# A nanobody interface on a Nocardiopsis NTP pyrophosphatase

The binder covers a largely helical surface of the target, a non-canonical NTP hydrolase from Nocardiopsis. Acidic side chains run beside a hydrophobic patch, with a short loop at one edge.

Target sequence: MPNPDTPTPEVVAELFARMGIDDQGPRECIAFLAEEVGELAKATRTGDLPGVAEEIGDVGILLHRIALLHGIDLDEAVRAKADLRRARYDAEHAEG

Starting nanobody (VHH): QVQLVESGGGLVQAGGSLRLSCAASESISSFHYMGWFRQAPGPEREFVATIRISDGITYYRNSVKGRFTISRDNAKNTVYLQMNNMKPEDTAVYYCAATRRLSGLFIDQYGYWGQGTQVTVSS

Folding the sequences together gives this model.
């Protein structure tokens, strides 16, 4: 049973190792991600709220896996990018 | 009512080969993925191999890559698992499974299951 305090990247790495698919490379994982995004789109279009939650989880698992394969922490990457976009927006709209 | 029927299981010496077949009661083109899972003595079925029916792209568990080959014959509505260089740890009940979901990486995405066929590899 996973410890609820275990960081998400570690949970994802353990899942792939347990399933015996941890040697799937980024090309395979991006294909899996695209399929899960398709499932999320279908659940959203049809108003299937439990399905949306399920597919968000699967999308998250695969996005975290792709990040791990590149040595990237997803949460840090998202936060850093959001900070950069905010700073750029503020600079472009600065008032005199 | 979809039926999946496995055949080809049996006893084989280590290093030997077996070919499993999974015959579907309807066109396999109606599924997005078909695959094989196995259950040894223990709590869980584990992924072995899956094939995307539309274009034939395949994915394998690490421990069988290079030894096992999944394939399909749409005309016969059948999926195959060719198992070469078999090892005692391959001993399990092998299940054919199928899904109409767009994705087929995770076992809970498969909604159609066969009854299983026993494969035993003696050392």
């Amino acid at each position: 049973m996973p410890n609820p305090d275990t960081p998400t990247p570690e949970v994802v790495a353990e899942l792939f190792a347990r399933m015996g698919i941890d040697d799937q490379g980024p090309r395979e994982c991006i294909a899996f991600l695209a399929e899960e995004v398709g499932e999320l789109a279908k659940a959203t279009r049809t108003g299937d709220l439990p399905g949306v939650a399920e597919e968000i989880g699967d999308v998250g698992i695969l996005l975290h896996r792709i990040a791990l394969l590149h040595g990237i922490d997803l949460d840090e990457a998202v936060r850093a990018k959001a900070d950069l976009r905010r700073a750029r927006y503020d600079a472009e709209h600065a008032e005199g | 009512q979809v039926q999946l029927v496995e055949s080809g299981g049996g006893l084989v010496q280590a290093g030997g080969s077996l070919r499993l077949s999974c015959a579907a009661s309807e066109s396999i083109s109606s599924f997005h993925y078909m695959g094989w899972f196995r259950q040894a003595p223990g709590p869980e079925r584990e992924f072995v191999a899956t094939i995307r029916i539309s274009d034939g792209i395949t994915y394998y568990r690490n421990s069988v890559k290079g030894r096992f080959t999944i394939s399909r014959d749409n005309a016969k509505n059948t999926v195959y698992l060719q198992m070469n260089n078999m090892k005692p740890e391959d001993t399990a009940v092998y299940y054919c499974a199928a899904t109409r979901r767009l994705s087929g990486l995770f076992i809970d995405q498969y909604g159609y299951w066969g009854q299983g066929t026993q494969v035993t590899v003696s050392s």

Numbering is sequential along each chain rather than following an antibody scheme. Structures and outcomes alike are computed, not measured in an assay. Each variant makes changes to the binder and is compared with the parent, the best design so far.

## The acidic helical face

The predicted effect of Y33W+Q109R on binding is positive. In CDR3, Q109 hydrogen-bonds to target E36, whereas R109 forms salt bridges with target E36, E54, E55 and D58. In CDR1, tryptophan loses the tyrosine's hydrogen bond to target E35 and only grazes that residue. Charge complementarity is a plausible source of the gain, though this variant cannot separate the changes. Both are carried forward.

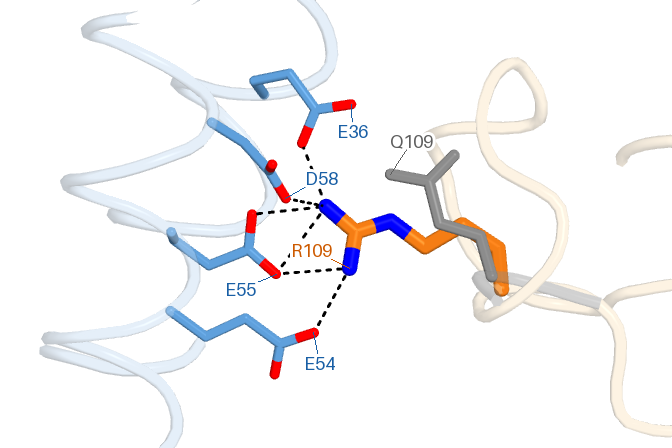
Q109R beside target E36, E54, E55 and D58, with the old side chain gray, the new one orange and target residues blue. Throughout, dashed lines are the polar contacts of just the one model drawn; the discussion ignores those that don't recur across predictions.

L102I, in CDR3, is predicted to impair binding. Isoleucine keeps the leucine's contact with target G38 and backbone hydrogen bond to target E39, and adds packing against target E35 and E39. These contacts do not explain the loss, and the parent stays.

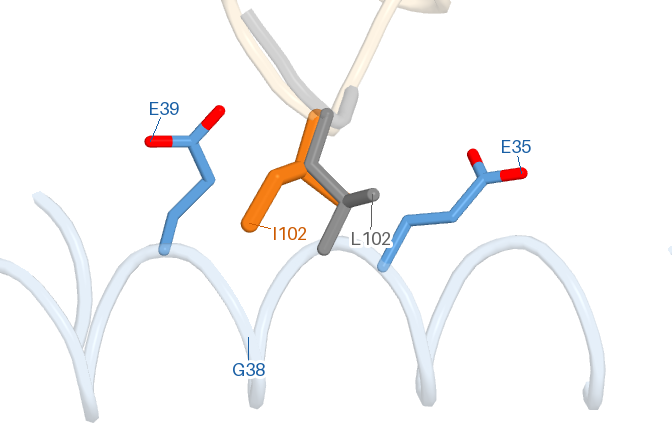
L102I with target E35, G38 and E39.

## The patch around target F32

Y59M appears inconsequential for predicted binding. This CDR2 residue trades contact with target E28 for Q24 while staying against target F32, which suggests that an aromatic ring is dispensable here. The change is not kept.

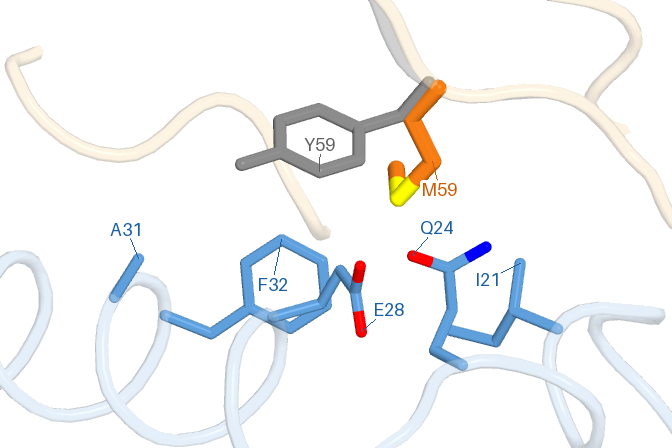
Y59M with target Q24, E28 and F32.

Should L105T be adopted, the target is expected to be held far more weakly. Leucine in this CDR3 position lies against target I21 and F32, but threonine reaches only F32, and the binder's neighbouring F106 loses target L62. A shorter, partly polar side chain probably fills this hydrophobic patch poorly.

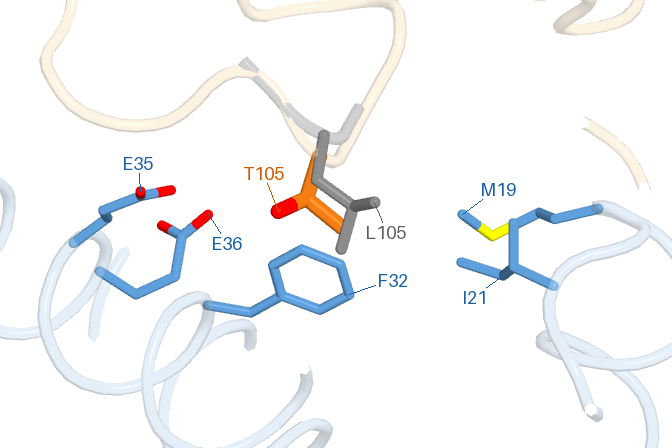
L105T with target M19, I21 and F32.

## CDR3 across the charged and hydrophobic surfaces

Introducing R101H+R109Y sharply lowers predicted binding. The parent's R101 forms salt bridges with target E39 and E55, while its R109 engages the adjoining acidic cluster. Neither replacement is reliably positive, and the variant cannot be placed on the target with confidence. Lost charge pairing is a likely cause, but the share of each change is unknown.

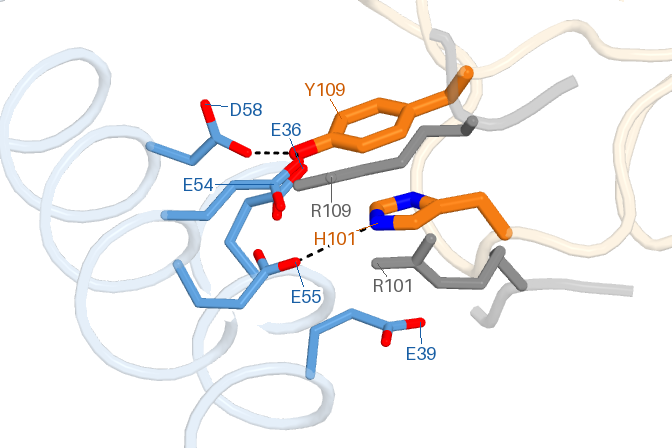
R101H+R109Y with target E36, E39, E54, E55 and D58.

L105W+D108H leaves the nanobody a far weaker predicted binder. Tryptophan adds target F16 and Q24 to the leucine's partners. Histidine replaces an aspartate lying close to the like-charged target E54, and hydrogen-bonds to target E54 and D58. Both look helpful locally, so the contacts do not account for the outcome, although the bulky indole may fit poorly.

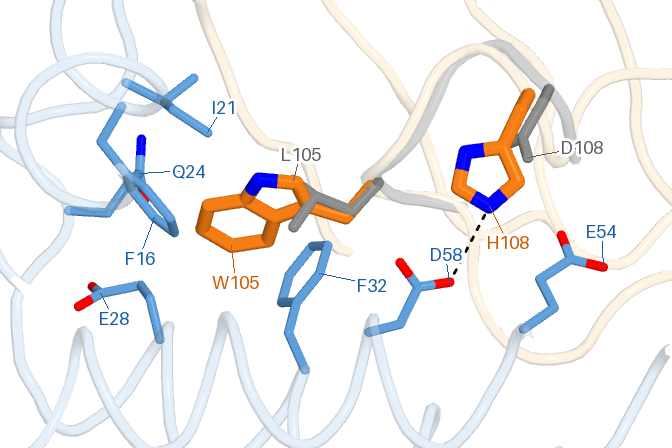
L105W+D108H with target F16, I21, Q24, F32, E54 and D58.

The computed effect of L102H+L105F on binding is strongly negative. H102 preserves the backbone hydrogen bond to target E39 and the contact with target G38. F105 retains target I21 and F32 and also reaches target F16 and L62. Touching more residues need not mean fitting them better, and either change could be responsible.

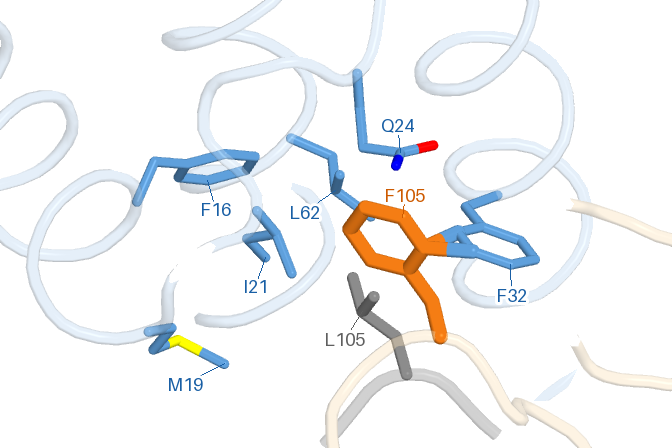
L105F with target F16, I21, F32 and L62.

Y59D+S103D is predicted to impair binding severely. In the parent, Y59 rests against target E28 and F32, and S103 hydrogen-bonds to target E36 and, through the backbone, to E39. The variant has no dependable modelled pose. Each aspartate would sit near a target carboxylate, so repulsion is a reasonable inference.

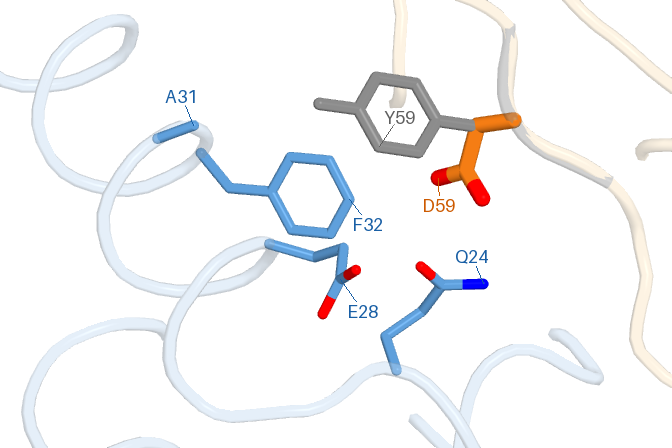
Y59D, laid onto the parent's pose, with target Q24, E28 and F32.

R101K+L102S appears detrimental to predicted binding. Lysine retains the positive charge but makes no lasting target contact, losing the arginine's salt bridges to target E39 and E55. Serine gives up the backbone hydrogen bond to target E39 and bonds to target E36 instead. The pose shifts, and the binder's framework residues R61 and N62 lose backbone hydrogen bonds to target M19 and G20. Charge alone may not suffice at position 101, though the serine confounds that reading.

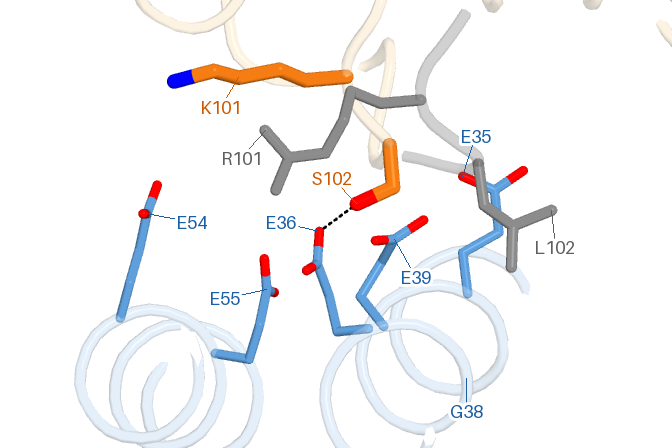
R101K+L102S with target E35, E36, E39 and E55.

## The rim around target F32 and E35

Should Y59L+L102I be adopted, the target is expected to be held more tightly. L59 leaves target E28 and nestles against target I21, Q24 and F32, a setting that suits a branched hydrophobic side chain. I102 again adds packing against target E35 and E39, and the binder's L105 gains target L62. Since L102I alone is unfavorable in the same parent, the benefit probably comes from Y59L or from the pairing. This variant becomes the parent.

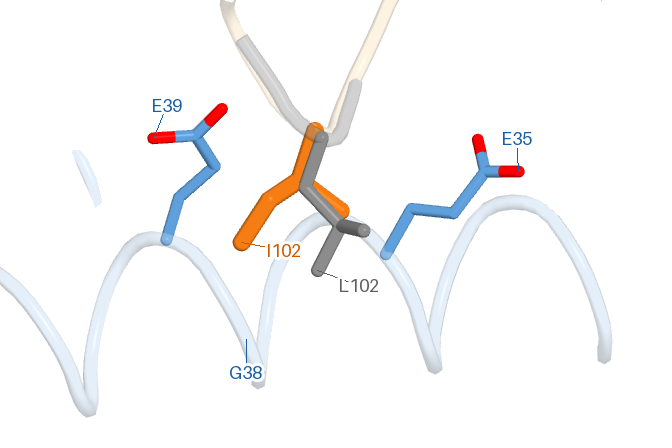
L102I with target E35, G38 and E39.

Introducing W33Y raises predicted binding. Where tryptophan only skims target E35, the restored tyrosine lies against it and donates a hydrogen bond, its hydroxyl being a good partner for a carboxylate. Elsewhere, the binder's S103 gains contact with target E35 and its R109 with target E39, while its L105 loses target I21. The reversion is kept. It suggests that Q109R drove the first variant's gain, although the background now differs.

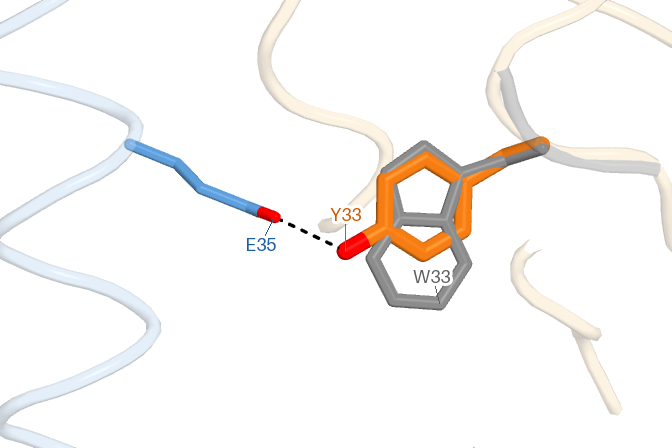
W33Y with target E35.

## CDR3 over target M19, F32 and L62

L105R leaves the nanobody a much weaker predicted binder. The parent's leucine now sits among target M19, F32 and L62, and with arginine no reliable pose emerges. Burying a charge among these nonpolar side chains is probably costly, however acidic the surrounding surface.

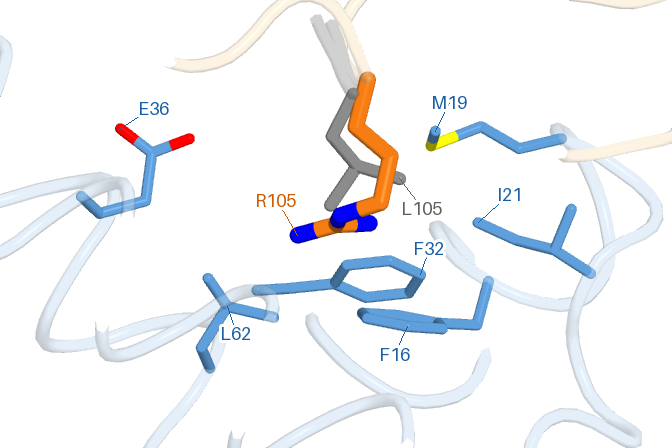
L105R with target M19, F32 and L62.

The predicted effect of L105M+R109D on binding is strongly negative. Methionine stays against target F32 and L62 while exchanging target M19 for F16. Aspartate abolishes the arginine's salt bridges and puts a negative charge near target E36 and D58. The binder's F106 also loses target E36 and L62. Charge reversal is the more obvious liability, but methionine is not tested alone.

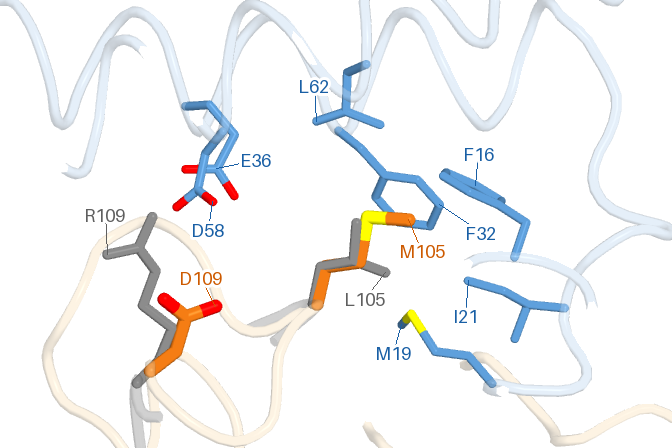
L105M+R109D with target F16, F32, E36, D58 and L62.

L105F+F106T is computed to impair binding markedly. F105 keeps only target F32 of the leucine's partners. The parent's F106 spans target M19, E36, D58 and L62, whereas threonine merely brushes M19. Together the changes appear to strip away much of the hydrophobic contact.

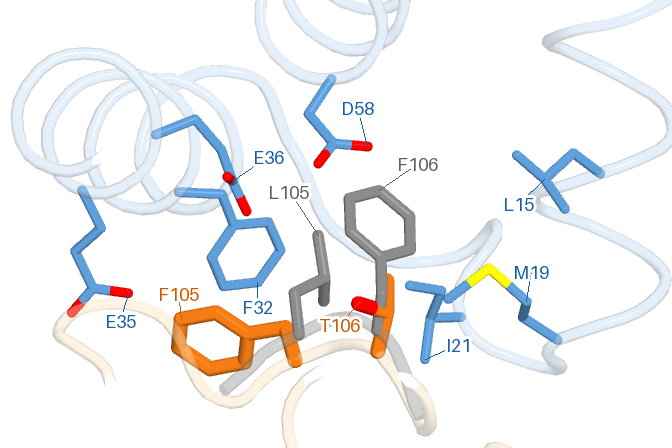
L105F+F106T with target M19, F32, E36 and D58.

I102N+S103R appears highly detrimental to predicted binding. The parent's I102 and S103 lie along target E35 to E39, with backbone hydrogen bonds to target E39 and a serine hydrogen bond to target E36. The variant's placement is too uncertain to assign contacts. Arginine may be too large for the serine's space despite its complementary charge, and asparagine may forfeit nonpolar packing.

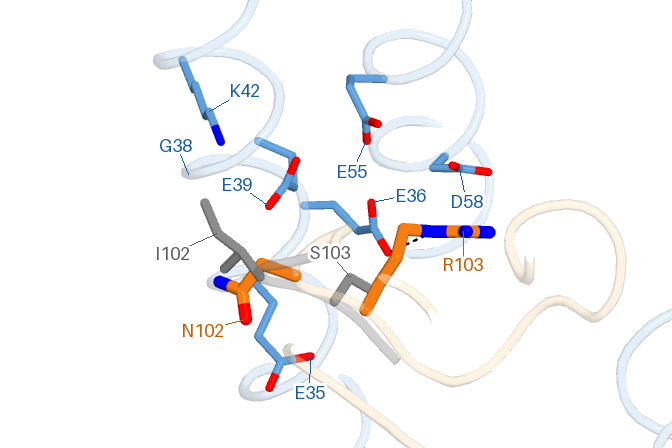
I102N+S103R with target E35, E36, G38 and E39.

Should G104Y+L105Y be adopted, the target is expected to be held far more weakly. In the parent, G104 only grazes target E35, and L105 occupies the patch formed by target M19, F32 and L62. No trustworthy pose is found with the tyrosines. Their rings may crowd the interface, or the loop may need glycine's backbone freedom.

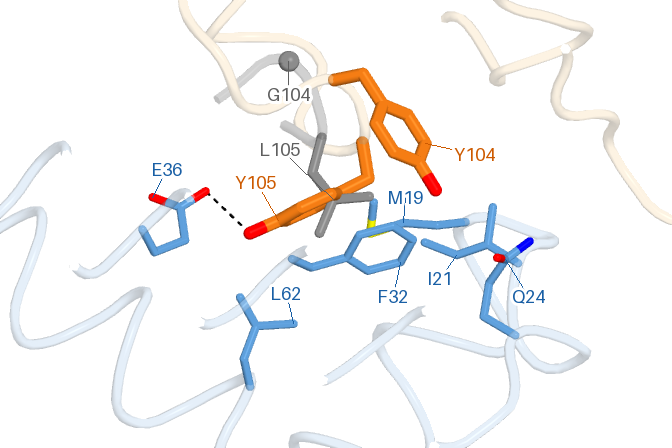
G104Y+L105Y with target M19, F32 and L62.

## The whole interface

The best design is the parent produced by the W33Y reversion. It differs from the start by Y59L+L102I+Q109R, is predicted to bind far better, and has a confidently modelled interface.

Final nanobody: QVQLVESGGGLVQAGGSLRLSCAASESISSFHYMGWFRQAPGPEREFVATIRISDGITLYRNSVKGRFTISRDNAKNTVYLQMNNMKPEDTAVYYCAATRRISGLFIDRYGYWGQGTQVTVSS

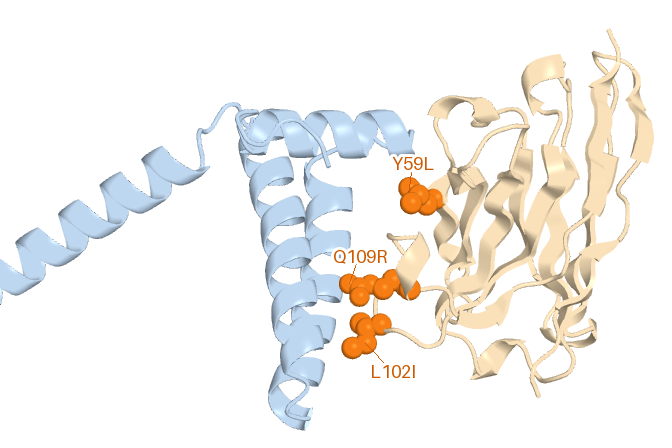
The final complex, with the target pale blue, the binder pale orange and side chains that differ from the start as orange spheres.

The predictions favor a binder that pairs with the acidic face while filling the adjacent hydrophobic patch. On the charged side, they favor arginine at binder position 109, facing target E36, E55 and D58, and at 101, facing target E39 and E55. Tyrosine is preferred to tryptophan at binder position 33, where it joins the binder's R52 in engaging target E35. The binder's small S103 hydrogen-bonds to target E36 and, like position 102, to target E39 through the backbone.

On the hydrophobic side, they favor the binder's L105 and F106 over target M19, F32 and L62. Every variant replacing L105 fares far worse, although only threonine and arginine are tested alone. Leucine at binder position 59 is favored together with isoleucine at 102, which is unfavorable by itself. The binder's framework residues E44, F47, R61, N62 and K65 contact target R18 to D23, but are never varied.

The predictions argue against placing acidic side chains near the target's carboxylates or putting polar, charged or aromatic residues at binder position 105. With less certainty, they also discourage shrinking the binder's F106 or enlarging its S103 and G104. Additional contacts alone are a poor guide to predicted binding on this surface.